Biochemist: The target is a MIP18 family-like domain-containing protein from Verrucomicrobiota.

Target sequence: MNPIETECWEELKCVYDPEIPVNIVDLGLVYAVEAETIEKGAIDITVTMTLTHPGCTMGPYIMAQAKDRLSAIPDVKNVTMELVWDPPWTQERLSEAGKMQLGLL

Starting minibinder: MRKEEMERLVREYFESAEFENPEKARRIAEFFLELVREAEGEELSEEIQFRLLSRFFILGRIFPGNPNLERVMEAILRENPEYREAYEAAR

In silico complex, binder last:
């Protein structure tokens, strides 16, 4: 994973689900982060993520927070948030830290 | 639904849930109760009830099979029948 993608993952850990007090990375909502250098000093980010259920009305809020944080990274010009429903989210996607925050561990 | 009734249902669920870390369970319960207490007046708005339903749905996927979870979700669905089709489709 390149350094920009690593930084993106760290920034996404600062984004929280407003319905469950766990960040979206530890919840397992972020499926992929891809950074592409378009030209010298210009990087495009694509985040592929899901929500815990299709009826979640907080999705736009979560995605806006994520986009804002990643857009502040130096040299990042565009951030695309891609919402997917396949594969569907399951509890197996919770990180160990997410499980600890929810009292599973 | 009345705030008092929802607070009781929330407490009953979290008292019956099998969390391995009780201090974190209490913190999560307080997170739910804070939403209930933000409601204006004595009745929960449709919006707050939907947000509570969403929170319980997530917990139900993580901790399936708790009867008190089913009771609180059913209480919300009874008051808000328009959500029932979407809820059943998401199960």
């Amino acid at each position: 994973m390149n350094p920009i993608e690593t930084e993106c993952w760290e920034e996404l850990k600062c984004v929280y689900d407003p319905e469950i007090p766990v960040n979206i990375v530890d919840l397992g909502l972020v499926y992929a982060v891809e950074a592409e250098t378009i030209e010298k000093g210009a990087i495009d980010i694509t985040v592929t993520m899901t929500l815990t259920h299709p009826g979640c009305t907080m999705g736009p809020y979560i995605m806006a927070q994520a986009k804002d944080r990643l857009s502040a990274i130096p040299d990042v010009k565009n951030v695309t948030m891609e919402l997917v429903w396949d594969p569907p989210w399951t509890q197996e996607r919770l990180s160990e830290a997410g499980k600890m925050q929810l009292g599973l561990l | 639904m009345r705030k008092e009734e929802m607070e009781r249902l929330v407490r009953e669920y979290f008292e019956s849930a099998e969390f391995e870390n009780p201090e974190k369970a209490r913190r999560i319960a307080e997170f739910f109760l804070e939403l209930v207490r933000e409601a204006e007046g004595e009745e929960l708005s449709e919006e707050i009830q939907f947000r509570l339903l969403s929170r319980f749905f997530i917990l139900g996927r993580i901790f399936p099979g708790n009867p008190n979870l089913e009771r609180v979700m059913e209480a919300i669905l009874r008051e808000n029948p328009e959500y029932r089709e979407a809820y059943e489709a998401a199960r």

Structural biologist: Every structure and change in binding here is predicted, not measured.

Biochemist: Does changing the binder's Phe31 to His, in helix 2, make predicted binding better or worse?

Structural biologist: Worse. Neither the starting design nor this mutant docks convincingly, so contacts can't tell us why. The start remains our working design.

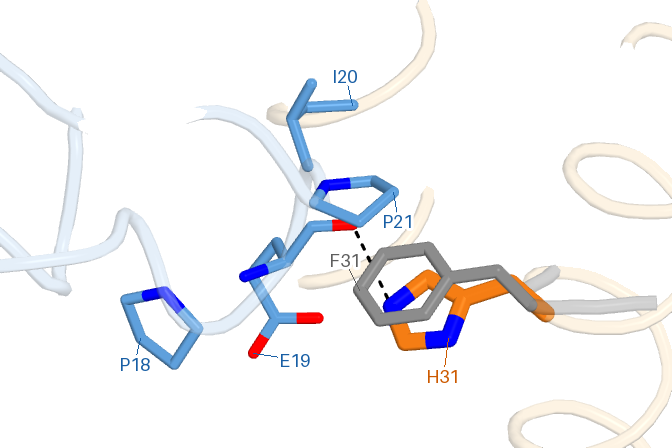
Phe31 to His near target Glu19 and Pro21, with the old side chain gray, the new one orange and target residues blue. Each close-up shows one of several predicted models, with close polar atoms joined by dashes; a bond that most other predictions lack is treated as absent in the text.

Biochemist: Would Ile62 to Tyr, in helix 3, help or hurt?

Structural biologist: It's predicted to hurt. Tyrosine is bulkier and more polar, but with both placements uncertain, I can't blame a particular contact.

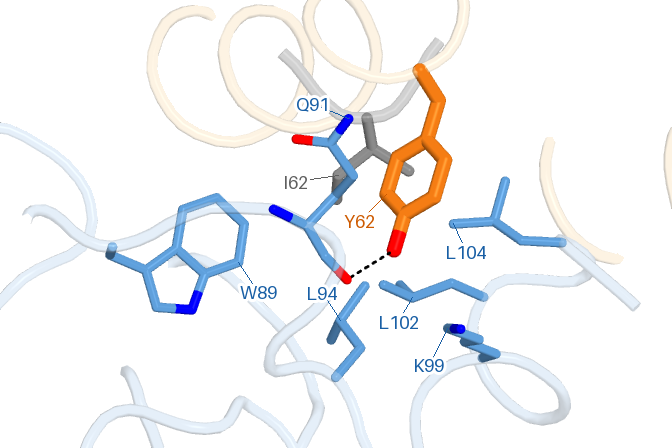
Ile62 to Tyr, with target Trp89, Leu94 and Leu104.

Biochemist: Can I order the loop substitution Glu20 to Lys without worrying about losing binding?

Structural biologist: Yes, predicted binding improves greatly, and a defined complex emerges. Lys20 forms a backbone-to-backbone hydrogen bond with the target's Gly103 and rests against its Leu104 and Leu105. Lysine's long hydrocarbon stem may suit those leucines, and reversing the charge may help against an acidic target. This becomes the working design.

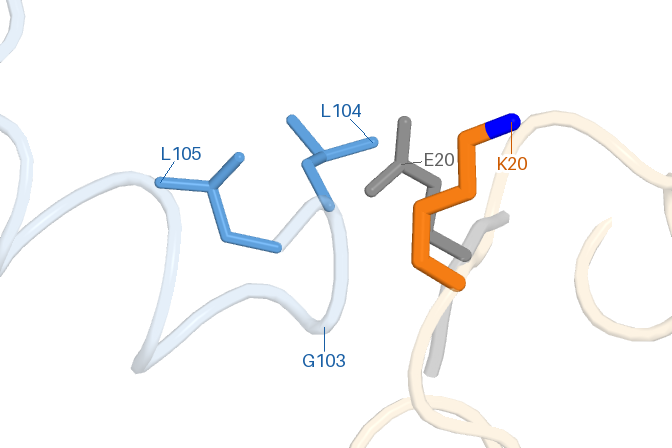
Glu20 to Lys, with target Gly103, Leu104 and Leu105.

Biochemist: If Phe31 to Lys were the only difference from that design, would binding remain the same?

Structural biologist: No, it's expected to fall sharply. Phe31 lies against the target's Glu19 and Pro21, and with lysine the binder has no reliable placement. Histidine also fared worse here, suggesting that a broad nonpolar ring matters more than a possible charge partner for Glu19.

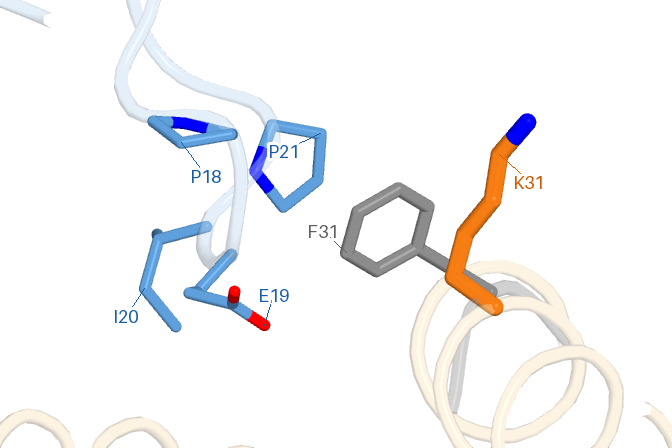
Phe31 to Lys, with target Glu19 and Pro21.

Biochemist: With Arg61 to Ile, in helix 3, would you call the binder stronger or weaker?

Structural biologist: Much weaker in the prediction, with no dependable docking. Arg61 hydrogen-bonds to the target backbone at Thr52 and Trp89, and leans on that tryptophan. Isoleucine's short, nonpolar side chain can't donate those bonds, which probably explains the loss.

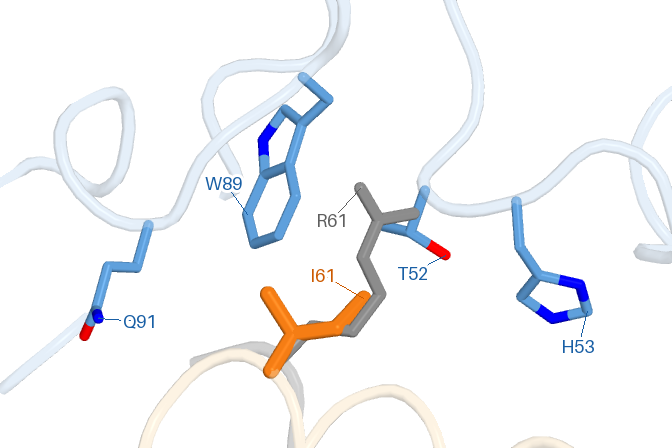
Arg61 to Ile, with target Thr52 and Trp89.

Biochemist: Is binding better or worse with Phe19 to Ser, in a loop, plus Arg51 to Asn, in helix 3?

Structural biologist: Far worse, as modelled, and the placement becomes uncertain. Phe19 touches the target's Leu104, while Arg51 forms a salt bridge with its Glu19. The mutant gives up both a hydrophobic ring and a charge, so either substitution could be responsible.

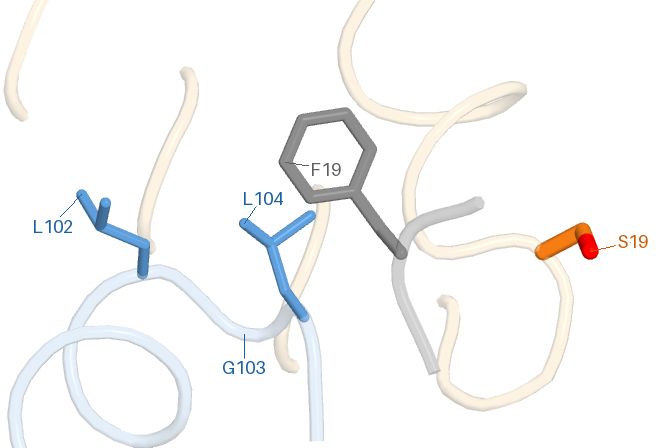
Phe19 to Ser, overlaid on the working design's pose, with target Leu102, Gly103 and Leu104.

Biochemist: Would Phe19 to Ser together with Ile62 to Gln help or hurt?

Structural biologist: Hurt badly, by the prediction; no clear binding mode survives. Ile62 sits against the target's Leu94, so both substitutions put polar groups where leucines had greasy partners. I can't divide the blame from this pair.

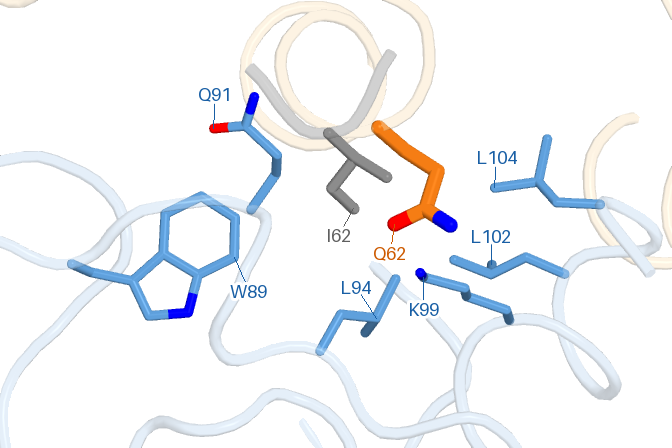
Ile62 to Gln, overlaid on the working design's pose, with target Trp89, Leu94 and Leu104.

Biochemist: Can I safely order Asn21 to Leu, in the loop, with Ile28 to Val, in helix 2?

Structural biologist: No, predicted binding drops. Leu21 keeps asparagine's backbone bond to target Gly103 and adds contact with Leu105. The smaller Val28 still reaches target Leu102 but loses Pro21. Despite gains along helix 3, the binder's Phe19 leaves target Leu104, and its Lys24 loses a hydrogen bond to target Met100. Neither substitution is tested alone.

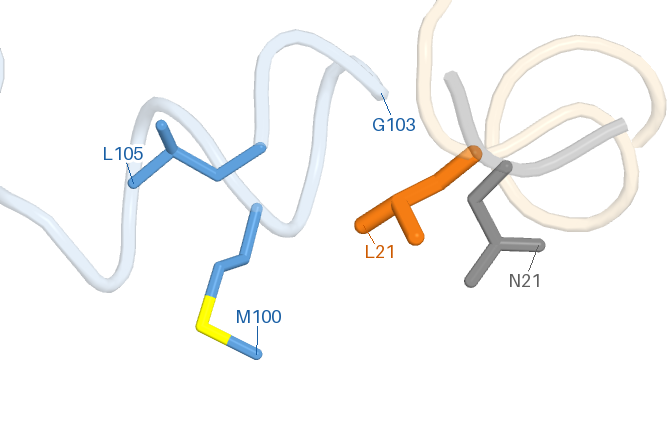
Asn21 to Leu, with target Gly103 and Leu105.

Biochemist: Would binding stay the same with only Glu18 to Asp, in that loop?

Structural biologist: No, it's computed to decrease. Glu18 just grazes the target's Leu104, and the shorter aspartate makes no lasting contact. The binder's Phe19 shifts from target Leu104 to Leu102, and Lys24 again loses its Met100 bond. The cost may come from that rearrangement.

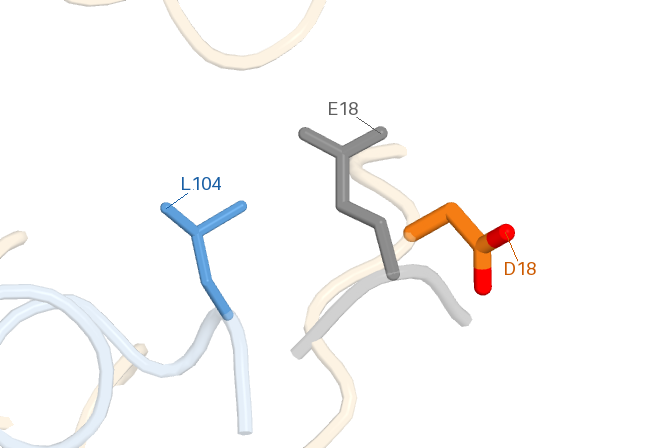
Glu18 to Asp, with target Leu104.

Biochemist: Stronger or weaker with Leu59 to Lys and Ile62 to Thr, both in helix 3?

Structural biologist: Far weaker, as predicted, with no settled docking. Leu59 covers the target's Ile20, and Ile62 its Leu94. Burying a charge or a hydroxyl against such hydrocarbon is usually costly, though either could dominate here.

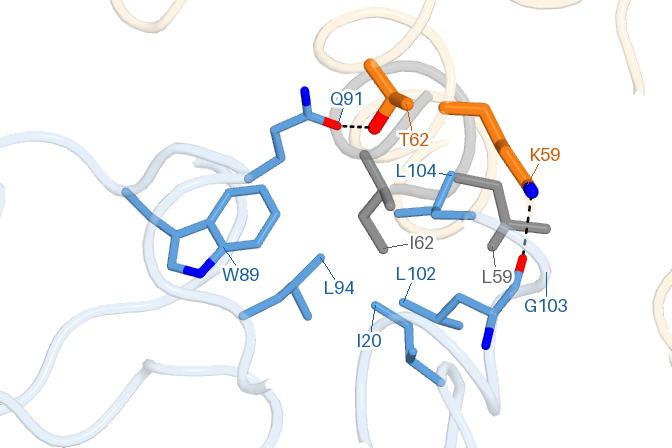
Leu59 to Lys and Ile62 to Thr, with target Ile20 and Leu94.

Biochemist: Does Lys24 to Leu, in helix 2, leave binding better or worse?

Structural biologist: Far worse in the model. Lys24 hydrogen-bonds to the backbone of target Met100 and lies along Gly103; leucine only meets Gln101. The binder's Lys20 and Asn21 also lose their backbone bonds to Gly103, so Lys24 seems to help hold the loop against the target's tail.

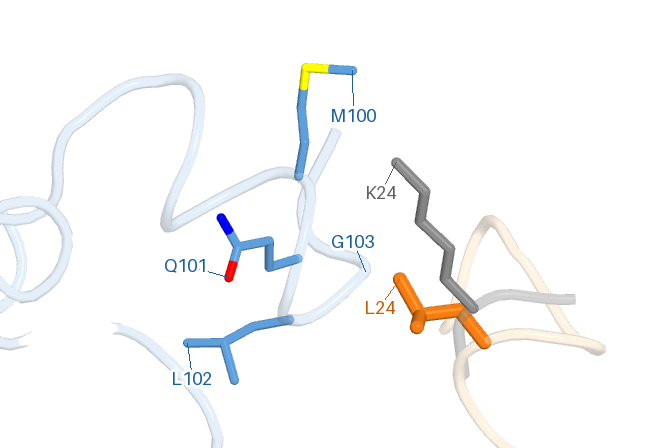
Lys24 to Leu, with target Met100, Gln101 and Gly103.

Biochemist: Would Ile28 to His help or hurt?

Structural biologist: It's expected to hurt severely, leaving the docking unresolved. Ile28 nestles against the target's Pro21 and Leu102, nonpolar surfaces that presumably offer histidine's ring nitrogens no partner.

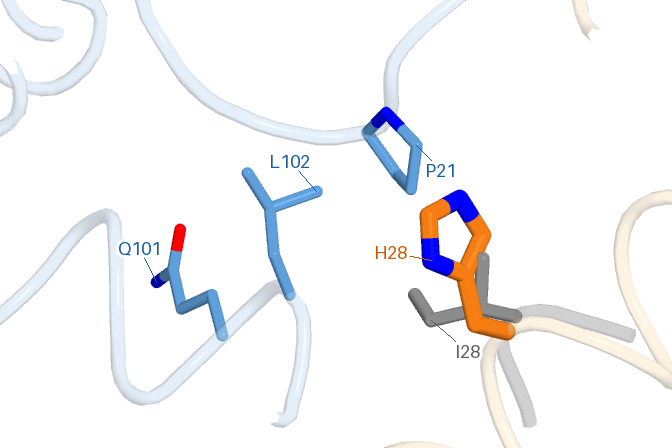
Ile28 to His, with target Pro21 and Leu102.

Biochemist: Can I order Ile62 to Leu without risking binding?

Structural biologist: No, the prediction shows a drop. Leucine contacts the target's Gln91 instead of Leu94, while the binder's Asn21 loses its hold on target Gly103. The two side chains are isomers, so branching apparently matters as well as hydrophobicity.

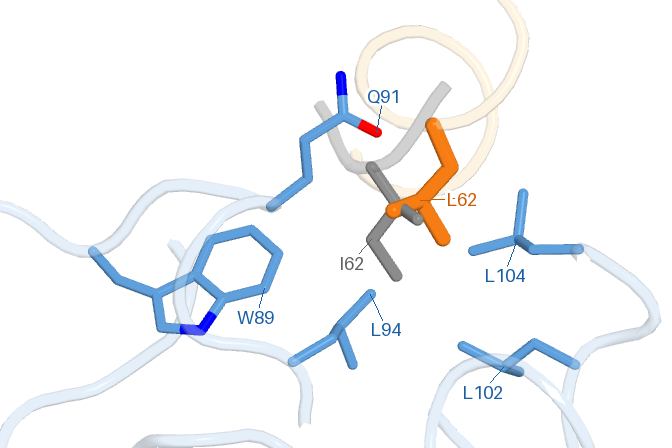
Ile62 to Leu, with target Gln91 and Leu94.

Biochemist: Would binding be unchanged with Ile28 to Leu plus Phe63 to Met, in the loop after helix 3?

Structural biologist: No, predicted binding rises greatly. Leu28 keeps the contacts with target Pro21 and Leu102, and Met63 reaches target Leu104, whereas phenylalanine had no consistent partner. The binder's Phe19 adds target Leu102 and Gly103, and Lys24 trades its Met100 bond for contact with Gln101. Flexible methionine may fit the tail better, but I can't credit either substitution alone. Both enter the working design.

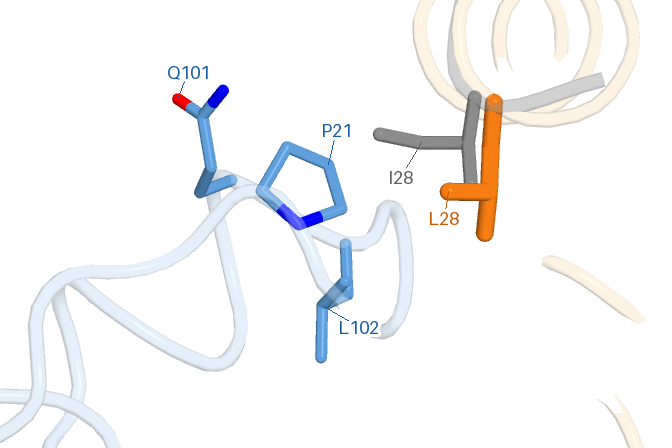
Ile28 to Leu, with target Pro21 and Leu102.

Biochemist: Would Arg51 to Pro give a stronger or weaker binder?

Structural biologist: Weaker, in the model. Arginine's packing and salt bridge with target Glu19 dwindle to a glancing touch, although the binder's Ile58 picks up contact with that glutamate. Losing the charge probably matters, and proline may also strain helix 3.

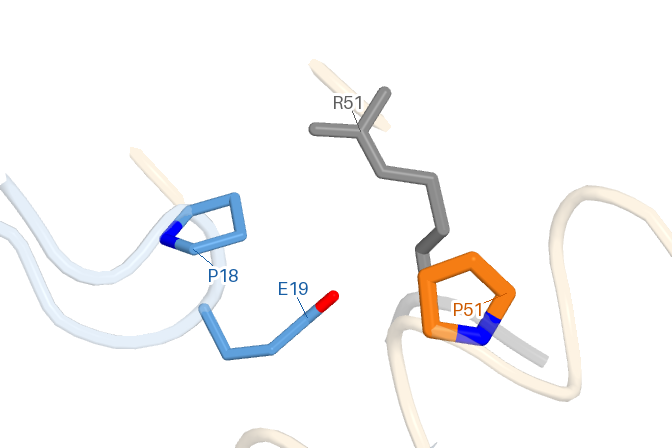
Arg51 to Pro, with target Pro18 and Glu19.

Biochemist: Is binding better or worse with Arg61 to Lys?

Structural biologist: Better, by the prediction. Lysine keeps the backbone bond to target Thr52 and the packing against Trp89, but drops the bond to Trp89's backbone. The binder's Ile58 gains target His53. Given the isoleucine result, this position seems to need a long, positive hydrogen-bond donor, and the slimmer one may fit more easily. Lys61 joins the working design.

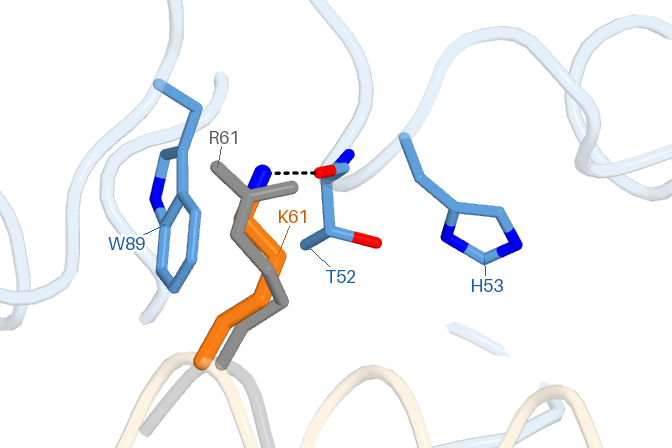
Arg61 to Lys, with target Thr52, His53 and Trp89.

Biochemist: Would Ile62 to Glu help or hurt?

Structural biologist: Hurt greatly, as computed, with no trustworthy complex. Ile62 now sits among the target's Trp89, Leu94 and Leu104, where a carboxylate would likely shed water without finding a compensating charge.

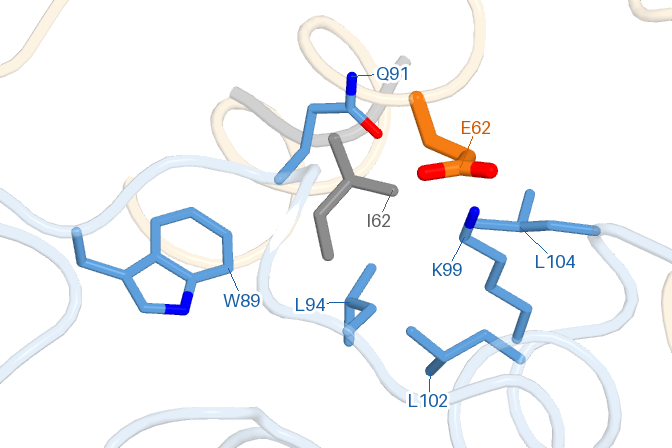
Ile62 to Glu, with target Trp89, Leu94 and Leu104.

Biochemist: Can I order Ile62 to Gln by itself without losing binding?

Structural biologist: No, predicted binding falls steeply, and the docking is again uncertain. Even a neutral amide seems unsuited to that hydrophobic patch. Here glutamine does the damage without any change at the binder's Phe19, so we keep isoleucine.

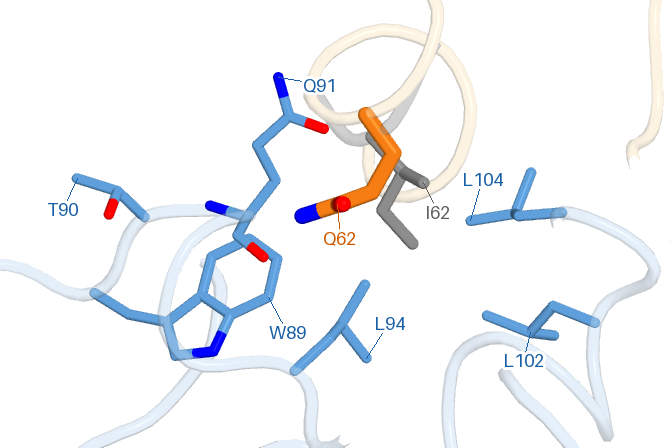
Ile62 to Gln, overlaid on the working design's pose, with target Trp89, Leu94 and Leu104.

Biochemist: Which design comes out best overall?

Structural biologist: The one carrying Glu20 to Lys, Ile28 to Leu, Arg61 to Lys and Phe63 to Met. It has a confidently modelled interface and is predicted to bind far better than the start.

Final sequence: MRKEEMERLVREYFESAEFKNPEKARRLAEFFLELVREAEGEELSEEIQFRLLSRFFILGKIMPGNPNLERVMEAILRENPEYREAYEAAR

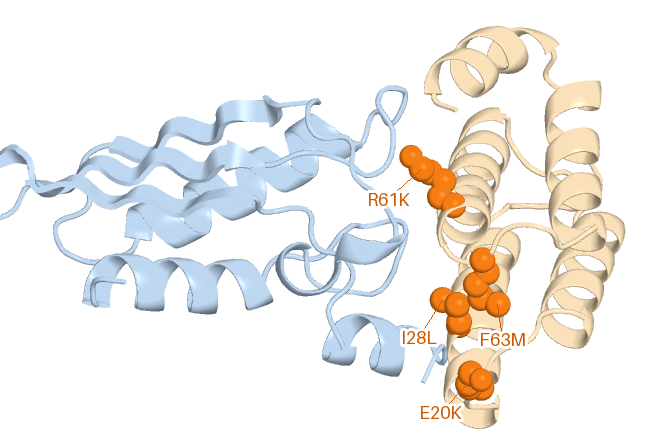
The final complex, with the target pale blue, the binder pale orange and side chains that differ from the start as orange spheres.

Biochemist: So what does this target want from a binder?

Structural biologist: The predictions favor nonpolar side chains over its hydrophobic patches: the binder's Ile62 against target Trp89, Leu94 and Leu104, Leu28 and Phe31 around target Pro21, and Phe19 and Met63 on target Leu104. The binder's Ile58 and Leu59 cover target Ile20. Positions 19, 59 and 63 were only changed in pairs, and 58 is untested, so their requirements are less certain.

They also favor long, positive side chains around that core. The binder's Lys20 and Asn21 bond through their backbones to target Gly103, with Lys24 beside them bonding to Gln101. Lys61 reaches the backbone of target Thr52, while Arg51 and the untested Arg55 pair with target Glu19.

The models argue against polar or charged residues at binder positions 28, 31 and 62, and against aliphatic replacements at 24 and 61. Even conservative substitutions deserve caution, since Ile62 to Leu and Glu18 to Asp both lower predicted binding.